We begin with a target, precorrin-2 dehydrogenase from Bacteroidia, an enzyme of the siroheme pathway, shown here as a chain that may be only one of its domains. Against it we set a minibinder of 73 residues, and we ask what makes such a binder better. Nothing here comes from a laboratory: the structures are computed, and each effect is judged by how convincing the modelled interface looks.

The target sequence: MQYLPIGINLAGKKVLIIGGGRVALRKIETLELYTRELWVLAPSIRDDIRNRSWINLIEREYQRGDLAGFFMVIAATDNKALNLAIAEDARQCACLVSVASDPGAGDFISPAIYFDGNMSVAVSSDGLDVKKSVRWRDKISRILSEGFLDN

The starting binder: QELILEDDDFTLRWKDGILYLYIDGQVYEMEMPEDELKYSLEDLYELMMEAIEAGSAELTIASDEAAEEFLSQ

Modelled complex:
Amino acid sequence: MQYLPIGINLAGKKVLIIGGGRVALRKIETLELYTRELWVLAPSIRDDIRNRSWINLIEREYQRGDLAGFFMVIAATDNKALNLAIAEDARQCACLVSVASDPGAGDFISPAIYFDGNMSVAVSSDGLDVKKSVRWRDKISRILSEGFLDN
Amino acid sequence: QELILEDDDFTLRWKDGILYLYIDGQVYEMEMPEDELKYSLEDLYELMMEAIEAGSAELTIASDEAAEEFLSQ
Repeated sequence: MQYLPIGINLAGKKVLIIGGGRVALRKIETLELYTRELWVLAPSIRDDIRNRSWINLIEREYQRGDLAGFFMVIAATDNKALNLAIAEDARQCACLVSVASDPGAGDFISPAIYFDGNMSVAVSSDGLDVKKSVRWRDKISRILSEGFLDN
Repeated sequence: QELILEDDDFTLRWKDGILYLYIDGQVYEMEMPEDELKYSLEDLYELMMEAIEAGSAELTIASDEAAEEFLSQ
């Protein structure tokens, strides 16, 4: 196991998502449970991302230097070479980076998450067996929804 | 021997033990042997999205040849 499970404190931290498609939206759907300090940078941004009026939109191509001031960066464009360039830029800026098209190029991966508003459960296989991670998360969430662990 | 789910946002296809997802201009693929094919097509779409989000090593971007074959159908 190389990916240490941790809780990252996002309070007061800025998160940048580079990409405006369905993969970017999926990342937003997870992150919005934890923070509202999200920026989305892409030349074309989906309407359902835009409809989240609290998201800060930057509607243009990525430029070197755009990572300044961000704690966490998610490279989720449809251009594999661009995603890798963003990862390299993040290393120069000491930003945490996730690369959707090449997880080994990034600093972190997302586990399968169950969140009930108070408690969270994260299941991870270092991305080596996502079928099992999802199956475990779903079985655990069912047990919890039945009140098995309630006082 | 081929399953297809098409949506305005994506195309999901299973063929010859490989699950394919075309989304955001990319073709993603994951090995999914027929004996592991126990999910609805909607559940398979969600699994592929979970794999993308998790940065799964099980998921690869399809080669140019495989992507071209997928898109030509």

How does this first design sit? Its main helix lies across two target helices rich in basic residues. Binder Glu46, Glu50 and Glu53 all form salt bridges with target Arg26, and Glu50 also reaches target Arg137. Between these charges, binder Leu47 and Ala51 rest against target Val130, while binder Ile52 meets target Val23. At the edges, binder Asp9 pairs with target Arg46, Glu36 with target Lys131, and Asp24 hydrogen-bonds to the backbone of target Arg22 and Val23. This design is our first incumbent, and each variant is compared with the incumbent of its moment.

What happens if we make three conservative edits at once, Ile23 to Val, Gln26 to Asn and Glu53 to Asp? In the incumbent, Ile23 lies on target Arg22, and Gln26 hydrogen-bonds to the backbone of target Asp78. Glu53 has a salt bridge with target Arg26, a hydrogen bond to Thr30 and a backbone hydrogen bond to Lys27. Predicted affinity hardly moves, and the incumbent stays. Val23 still covers Arg22, while Asn26 only grazes its neighbors. Asp53 bridges both Arg26 and Lys27 but gives up Thr30. Perhaps the retained negative charge helps the losses and gains to balance.

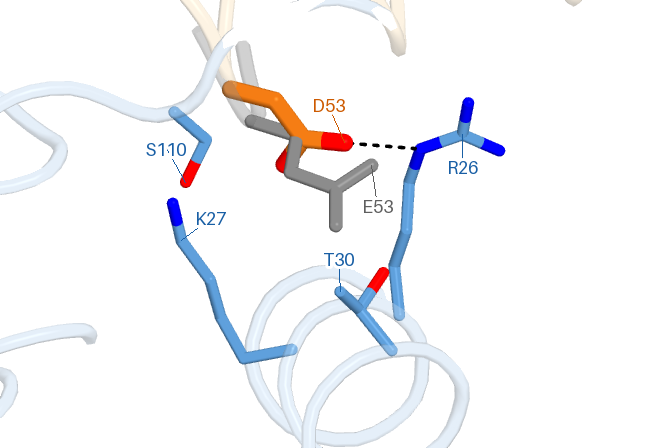
Close-up of binder Glu53 to Asp near target Arg26, Lys27, Thr30 and Ser110, with the old side chain gray, the new one orange and the target's residues blue. Throughout, dashed lines are the polar contacts of just the one model drawn; the description keeps to bonds found in a majority of the models.

Does the helix need its charges? Consider Glu50 to Gln, Glu53 to Ala and Ser56 to Met together. Glu50 bridges target Arg26 and Arg137, Glu53 holds Arg26, Lys27 and Thr30, and Ser56 hydrogen-bonds to the backbone of target Gly127. The variant is predicted to destabilize the complex severely, so the incumbent remains. The model no longer settles on a reliable placement, which leaves no new contacts to read. Removing two negative charges that face basic residues is a plausible cause, though Met56 may share the blame.

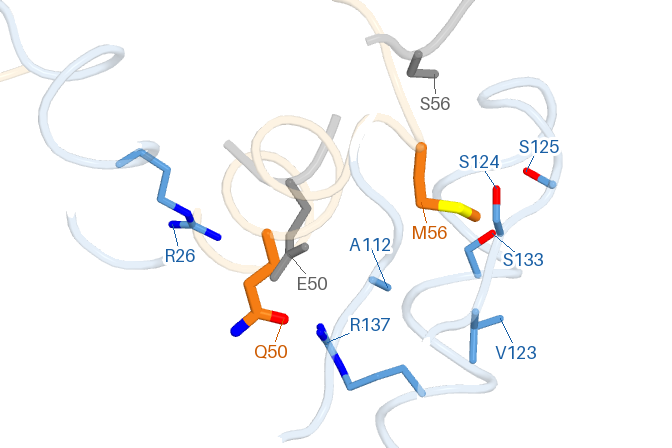
Close-up of binder Glu50 to Gln and Ser56 to Met, laid onto the earlier design's pose, near target Arg26, Ser125 and Arg137.

What about two positions that do little? Tyr28 just brushes target Val23, and Ala54 lightly touches target Ile109, Ser110 and Val130. The edits are Tyr28 to Trp and Ala54 to Gln. Predicted affinity rises by a large margin, and both edits enter the incumbent. Gln54 now lies against target Pro111, Ala112 and Val130 and hydrogen-bonds to Ser133; Trp28 makes only light contact with Ala100 and Ser101. A few contacts elsewhere disappear, including one from the backbone of binder Glu31 to target Lys131. Gln54's longer, polar side chain probably helps, but the two edits are not separated.

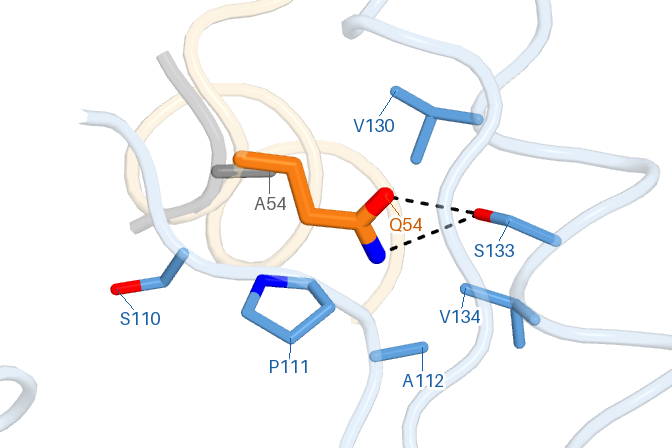
Close-up of binder Ala54 to Gln near target Pro111, Ala112, Val130 and Ser133.

Can large aromatics do more than small or charged residues? Take Asp9 to Trp, where Asp9 holds target Arg46 in a salt bridge, and Ala51 to Tyr, where Ala51 rests on target Val130. The complex is predicted to be plainly less stable, and neither edit is kept. Trp9 turns up against target Arg22, and Tyr51 covers Val130 and Lys131. Meanwhile binder Ile52 loses target Val23, and the backbone pairing of binder Ala57 with Gly127 goes. Losing the charge partner of Arg46 may be part of the cost.

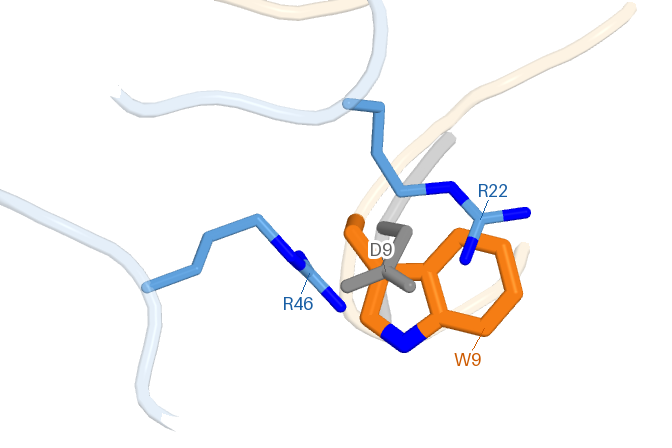
Close-up of binder Asp9 to Trp near target Arg22 and Arg46.

If acids suit this surface, is one more at position 54 useful? The next variant combines Gln54 to Glu with Glu36 to Ser. Gln54 touches target Pro111, Ala112 and Val130 and hydrogen-bonds to Ser133; Glu36 bridges target Lys131. Predicted affinity falls heavily, and the incumbent holds. Glu54 still meets Ser110 and Pro111 but loses the bond to Ser133, and Ser36 finds no lasting partner. Some contacts appear elsewhere, such as binder Trp28 on target Ser101. The loss of charge opposite Lys131 probably matters, though the share due to each edit is unknown.

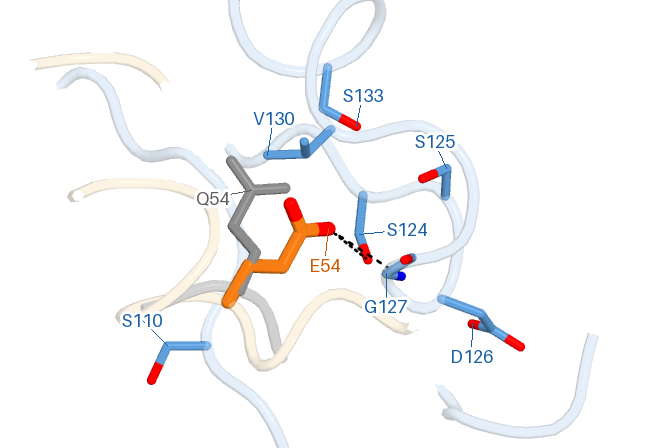
Close-up of binder Gln54 to Glu near target Ser110, Val130 and Ser133.

How much bulk fits around the end of the main helix? Here Ala51 becomes Gly, Ser56 becomes Arg and Ala57 becomes Phe. Ala51 leans on target Val130, Ser56 hydrogen-bonds to the backbone of Gly127, and Ala57 pairs with Gly127 backbone to backbone. The result is a steep predicted loss, and the trio is dropped. Phe57 actually gathers new neighbors, target Tyr3, Pro103, Gly104 and Leu128, and Arg56 hydrogen-bonds to Ser125. Yet the whole pose moves, costing binder Glu53 its bridge to Arg26 and Gln54 its bond to Ser133. The added bulk may be what displaces the binder.

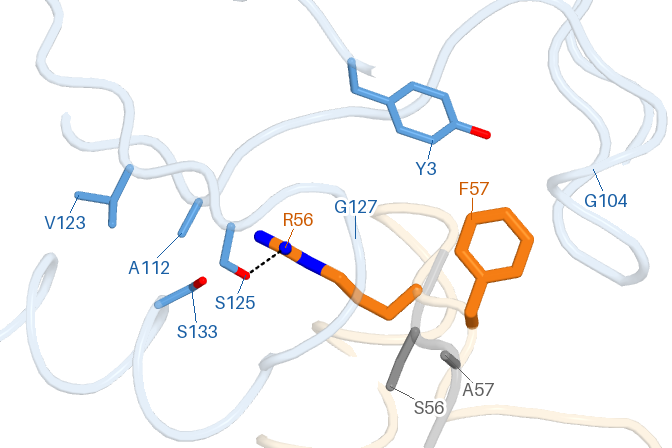
Close-up of binder Ser56 to Arg and Ala57 to Phe near target Tyr3, Gly104, Ser125 and Gly127.

Now, what if we reverse a charge in one loop and add one in another, with Asp24 to Arg and Met32 to Glu? Asp24 covers target Gly21 and Arg22 and hydrogen-bonds to the backbone of Arg22 and Val23; Met32 lies on target Lys131. This variant is predicted to be far weaker, and the incumbent goes on unchanged. No dependable arrangement emerges, so the new contacts cannot be described. A positive Arg24 beside target Arg22 is likely to be unfavorable, but Glu32 is a confounding change.

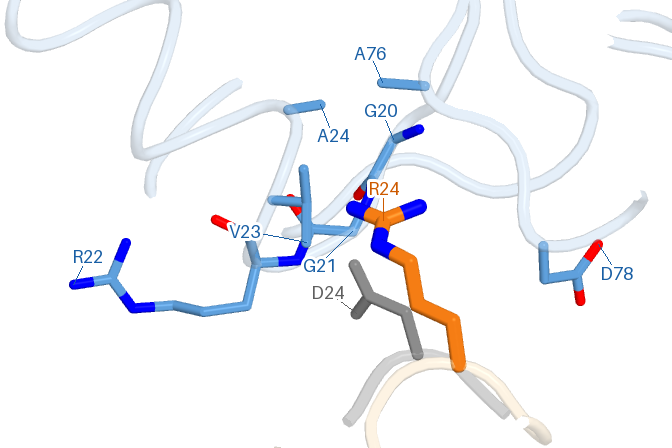
Close-up of binder Asp24 to Arg, laid onto the earlier design's pose, near target Gly21, Arg22 and Val23.

Could the main helix accept three edits at once, Glu46 to Tyr, Ala51 to Lys and Glu53 to Asp? Glu46 bridges target Arg26, Ala51 sits on Val130, and Glu53 engages Arg26, Lys27 and Thr30. The model expects a large loss of stability, and all three are set aside. Again the binder has no trustworthy position. Lys51 adds positive charge close to an already basic surface, which may contribute, but the bundle hides which edit does the harm.

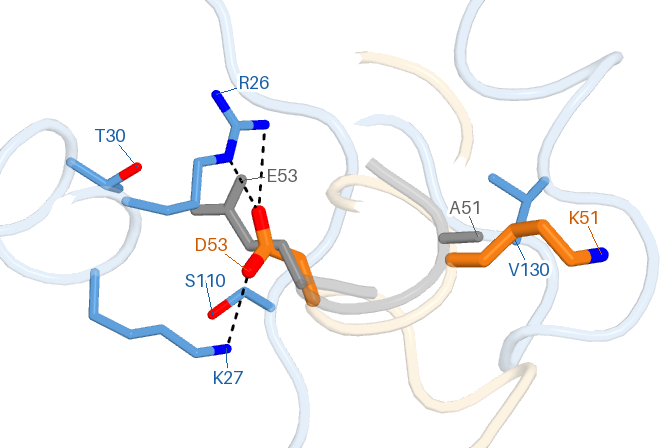
Close-up of binder Ala51 to Lys and Glu53 to Asp near target Arg26, Lys27, Thr30 and Val130.

What do we expect from Ala51 to Gly, Ala57 to Gln and Ala62 to Leu? Ala51 rests on target Val130, Ala57 shares a backbone pairing with Gly127, and Ala62 has no steady target contact. Predicted affinity rises, and this time all three edits are carried forward. Gln57 keeps the Gly127 pairing and also lies along target Leu128. The backbone of Leu62 hydrogen-bonds to Lys80, while Gly51 merely skims Val130. Gln57's longer side chain may supply part of the gain, though no edit is isolated.

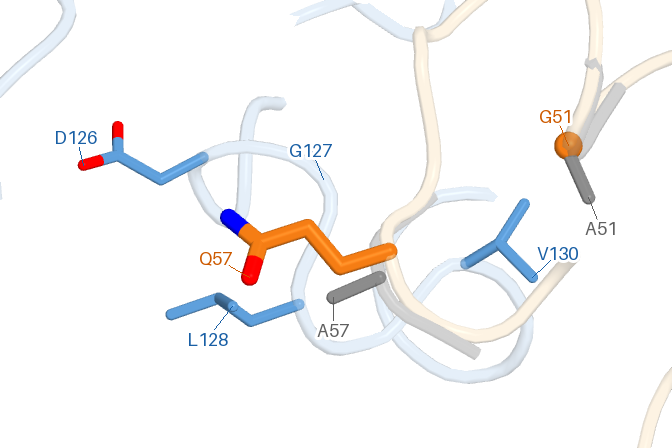
Close-up of binder Ala51 to Gly and Ala57 to Gln near target Gly127, Leu128 and Val130.

Is keeping the old contacts enough to keep the binding? Try Gln26 to Arg, Glu36 to Asp and Gly51 to Val. Gln26 hydrogen-bonds to the backbone of target Asp78, Glu36 bridges Lys131, and Gly51 lightly touches Val130. The complex is predicted to be much less stable, so the incumbent stands. Arg26 still bonds to the Asp78 backbone, Asp36 still bridges Lys131, and Val51 covers Val130. Binder Met32 and Leu47 do lose their contacts with Lys131 and Val130, respectively, but the contacts do not fully explain so large a drop.

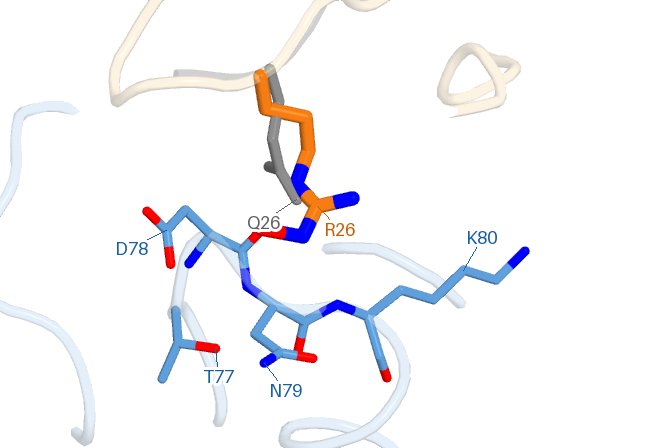
Close-up of binder Gln26 to Arg near target Asp78 and Lys80.

Would a broader side chain serve better at position 49? Met49 lies on target Arg26; the edit is Met49 to Trp, joined by Gln57 to Gly, where Gln57 pairs with the Gly127 backbone and covers Leu128. Predicted affinity falls, a plain loss rather than a collapse, and neither edit is adopted. Trp49 spreads over target Arg22, Val23 and Arg26, but binder Glu50 loses its bridge to Arg26 and Ile52 its contact with Val23. Gly57 retains only the backbone pairing. Trp49's size may disturb its neighbors.

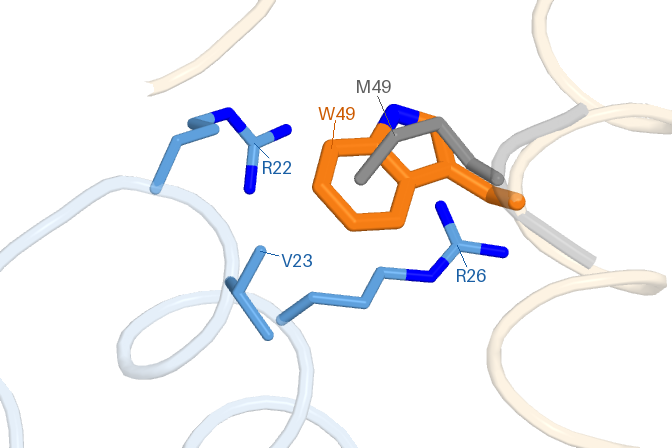
Close-up of binder Met49 to Trp near target Arg22, Val23 and Arg26.

Can the helix spare one of its acids? Glu46 to Tyr removes a salt bridge with target Arg26, and Gln26 to Asn shortens a side chain bonded to the backbone of Asp78. The variant is predicted to stabilize the complex, so both edits join the incumbent. Asn26 keeps the Asp78 bond and adds one to Lys80. Tyr46 touches nothing steadily, while binder Glu53 exchanges its bridge to Arg26 for one to Lys27 and gains a hydrogen bond to Ser110. The extra polar contact at Asn26 may help; Glu46, at least, looks dispensable in this setting.

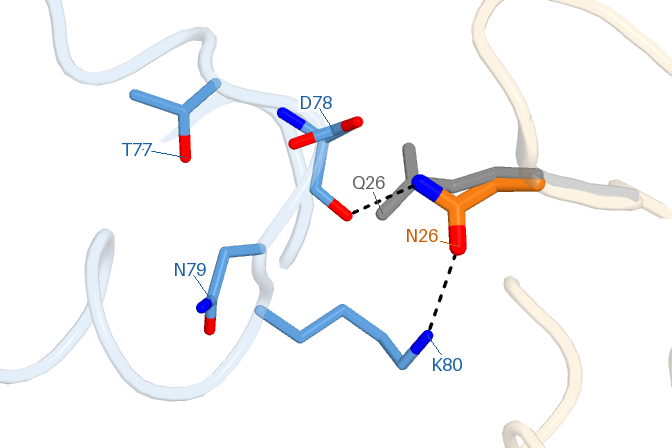
Close-up of binder Gln26 to Asn near target Asp78 and Lys80.

What do Tyr45 to Trp and Ile61 to Thr do? Tyr45 hydrogen-bonds to target Arg22, and Ile61 covers Lys80 and Ser101. The pair is predicted to weaken binding plainly, and the incumbent keeps its place. Trp45 lies against Arg22 without the hydrogen bond, and Thr61 scarcely reaches Lys80 and Ser101. Binder Asn26 also lets go of Lys80, although the Leu62 backbone picks it up. The smaller, more polar Thr61 probably gives poorer cover.

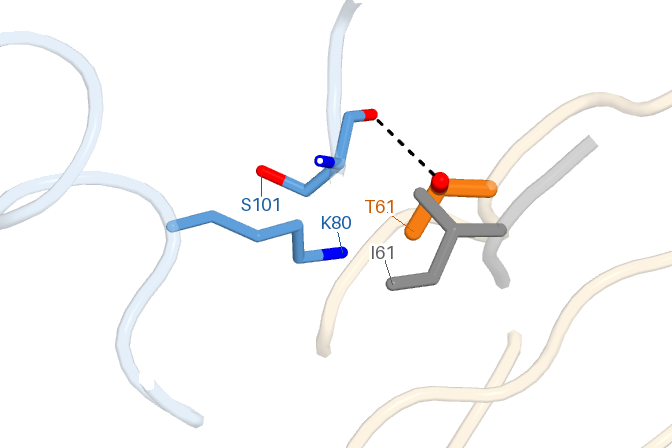
Close-up of binder Ile61 to Thr near target Lys80 and Ser101.

Suppose instead that position 61 carries a charge, with Ile61 to Glu alongside Met32 to Ile. Ile61 sits over target Lys80 and Ser101, and Met32 over Lys131. Predicted affinity drops sharply, and nothing changes in the incumbent. The modelled pose is too uncertain to interpret. A negative charge near Lys80 might have seemed favorable, so simple charge matching does not account for the result.

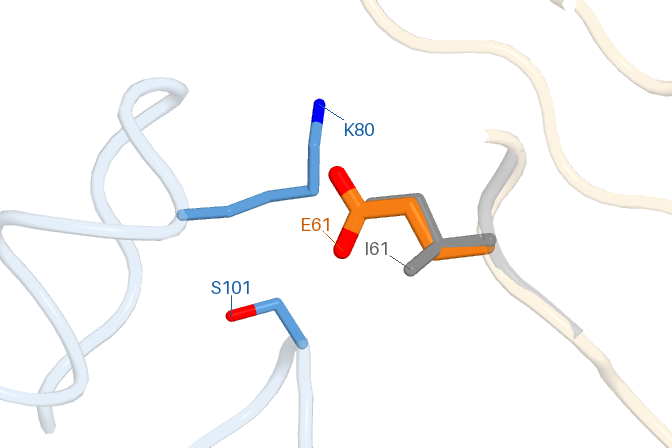
Close-up of binder Ile61 to Glu, laid onto the earlier design's pose, near target Lys80 and Ser101.

How finely is the greasy contact at position 47 tuned? Leu47 rests on target Val130 and Lys131, and we shorten it with Leu47 to Val. A second edit, Ser63 to Lys, alters a residue with no steady target contact. The complex is predicted to be less stable, and the incumbent survives. Val47 just skims Val130 and Lys131, Lys63 still finds no partner, and binder Asn26 loses Lys80. The shorter Val47 probably fills the site less well, although Lys63 cannot be excluded as a contributor.

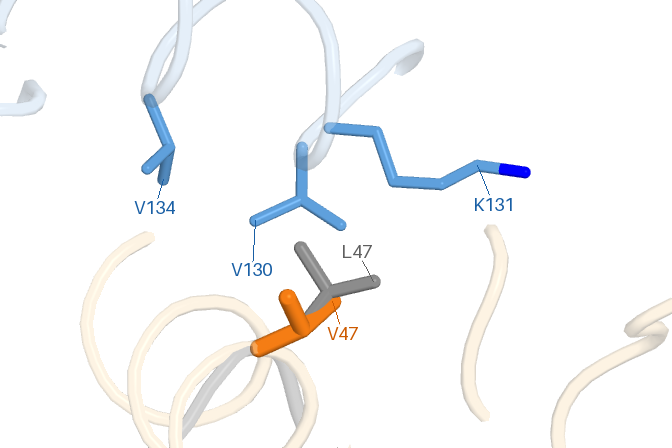
Close-up of binder Leu47 to Val near target Val130, Lys131 and Val134.

Do more contacts mean a better binder? Met49 to Tyr changes a residue lying on target Arg22 and Arg26, and Gly55 to Leu changes one that only skims Pro103, Ile109 and Gly127. Predicted affinity falls a long way, and both edits are discarded. Yet Tyr49 stays on both arginines and hydrogen-bonds to their backbones, while Leu55 settles on Ala100, Pro103 and Ile109. The contacts do not explain the loss.

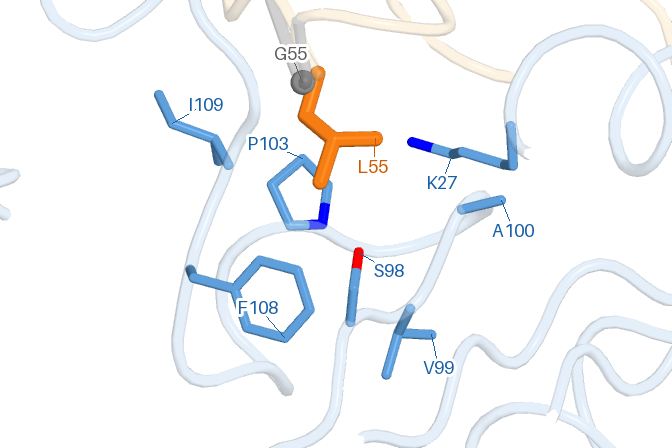
Close-up of binder Gly55 to Leu near target Ala100, Pro103 and Ile109.

Can loop acids be traded for larger neutral residues? The edits are Asp24 to Leu, replacing the side chain bonded to the backbone of target Arg22 and Val23, and Glu36 to Tyr, replacing the partner of Lys131. A large destabilization is predicted, and the incumbent is retained. Leu24 finds Val23, Ala76, Ala100 and Ser101, and Tyr36 lies on Lys131. New contacts form from binder Asp7, Asp9 and Phe10 to Arg22, but Ile23 and Tyr45 lose that same arginine. Swapping two acids for neutral side chains on a basic surface is a likely handicap.

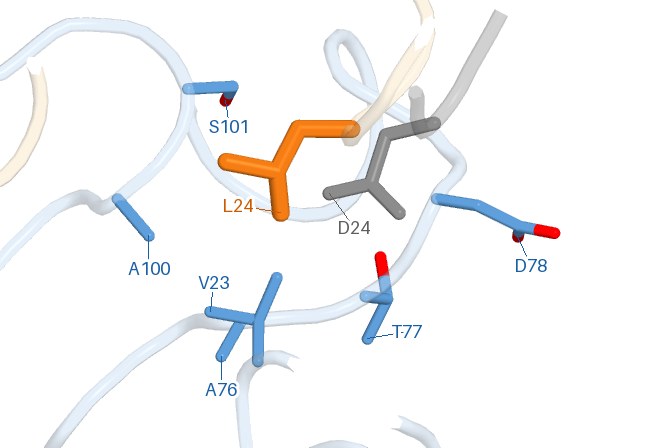
Close-up of binder Asp24 to Leu, with the old binder laid onto the new pose, near target Val23, Ala76, Ala100 and Ser101.

And what of Tyr45 to Gln, Ile52 to Tyr and Glu53 to Asp together? Tyr45 hydrogen-bonds to target Arg22, Ile52 meets Val23, and Glu53 engages Arg26, Lys27, Thr30 and Ser110. The predicted loss is again large, so the incumbent is left as it was. Gln45 has no steady partner. Tyr52 reaches Val23 and Ala100, and Asp53 bridges Arg26 and Lys27 but misses Thr30. Binder Met32, Met49 and Glu58 each lose a contact too. The missing bond to Arg22 may contribute, though three edits are entangled.

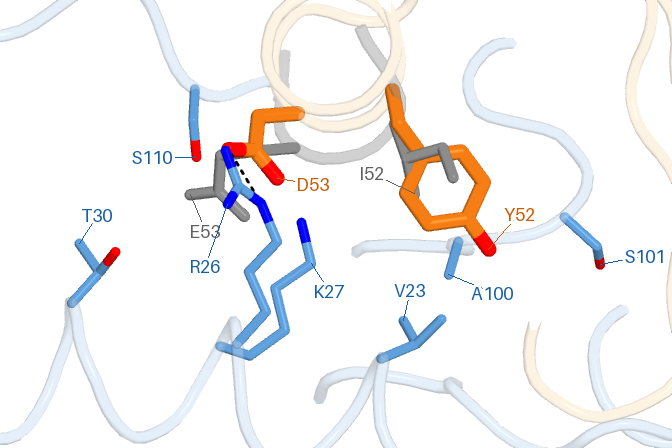
Close-up of binder Ile52 to Tyr and Glu53 to Asp near target Val23, Arg26, Lys27 and Ala100.

Which design, then, is the overall best? It is the incumbent carrying Gln26 to Asn, Tyr28 to Trp, Glu46 to Tyr, Ala51 to Gly, Ala54 to Gln, Ala57 to Gln and Ala62 to Leu, with a predicted affinity far above the start.

The final binder: QELILEDDDFTLRWKDGILYLYIDGNVWEMEMPEDELKYSLEDLYYLMMEGIEQGSQELTILSDEAAEEFLSQ

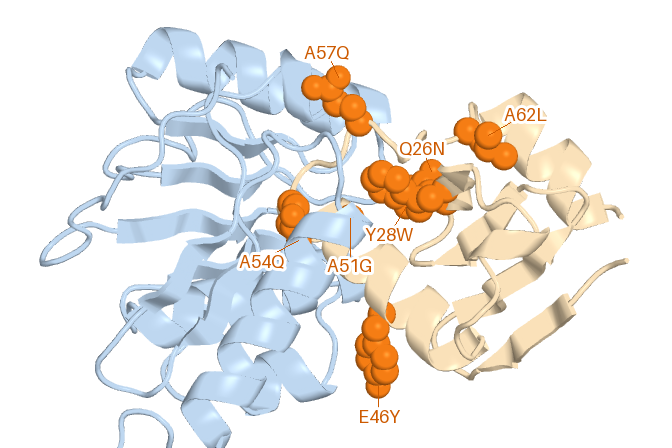
The whole final complex, with the target pale blue, the binder pale orange and the side chains that differ from the start shown as orange spheres.

So what does this target want from a binder? Above all, the predictions favor well-placed acids on its basic surface: Glu50 toward target Arg26 and Arg137, Glu53 toward Lys27, Glu36 toward Lys131, Asp9 toward Arg46, and Asp24 on the backbone of Arg22 and Val23. Not every acid counts equally. Glu46 can go in one favorable combination, and Asp at 53 is neutral in one bundle but part of two poor ones.

Between the charges, the predictions favor keeping Leu47, Met49, Ile52 and Ile61 as fitted nonpolar side chains, and Tyr45 for its bond to Arg22. Amides seem useful at the rim: Asn26 by target Asp78 and Lys80, Gln54 by Ser133, and Gln57 by Leu128. Position 51 appears best kept small.

What should be avoided? The predictions disfavor the variants with Arg at 24, Lys at 51, or bulky replacements at 55, 56 and 57, and they show that extra contacts need not mean stronger binding. But every variant here combines edits, so these are leads for single-edit tests, not settled rules.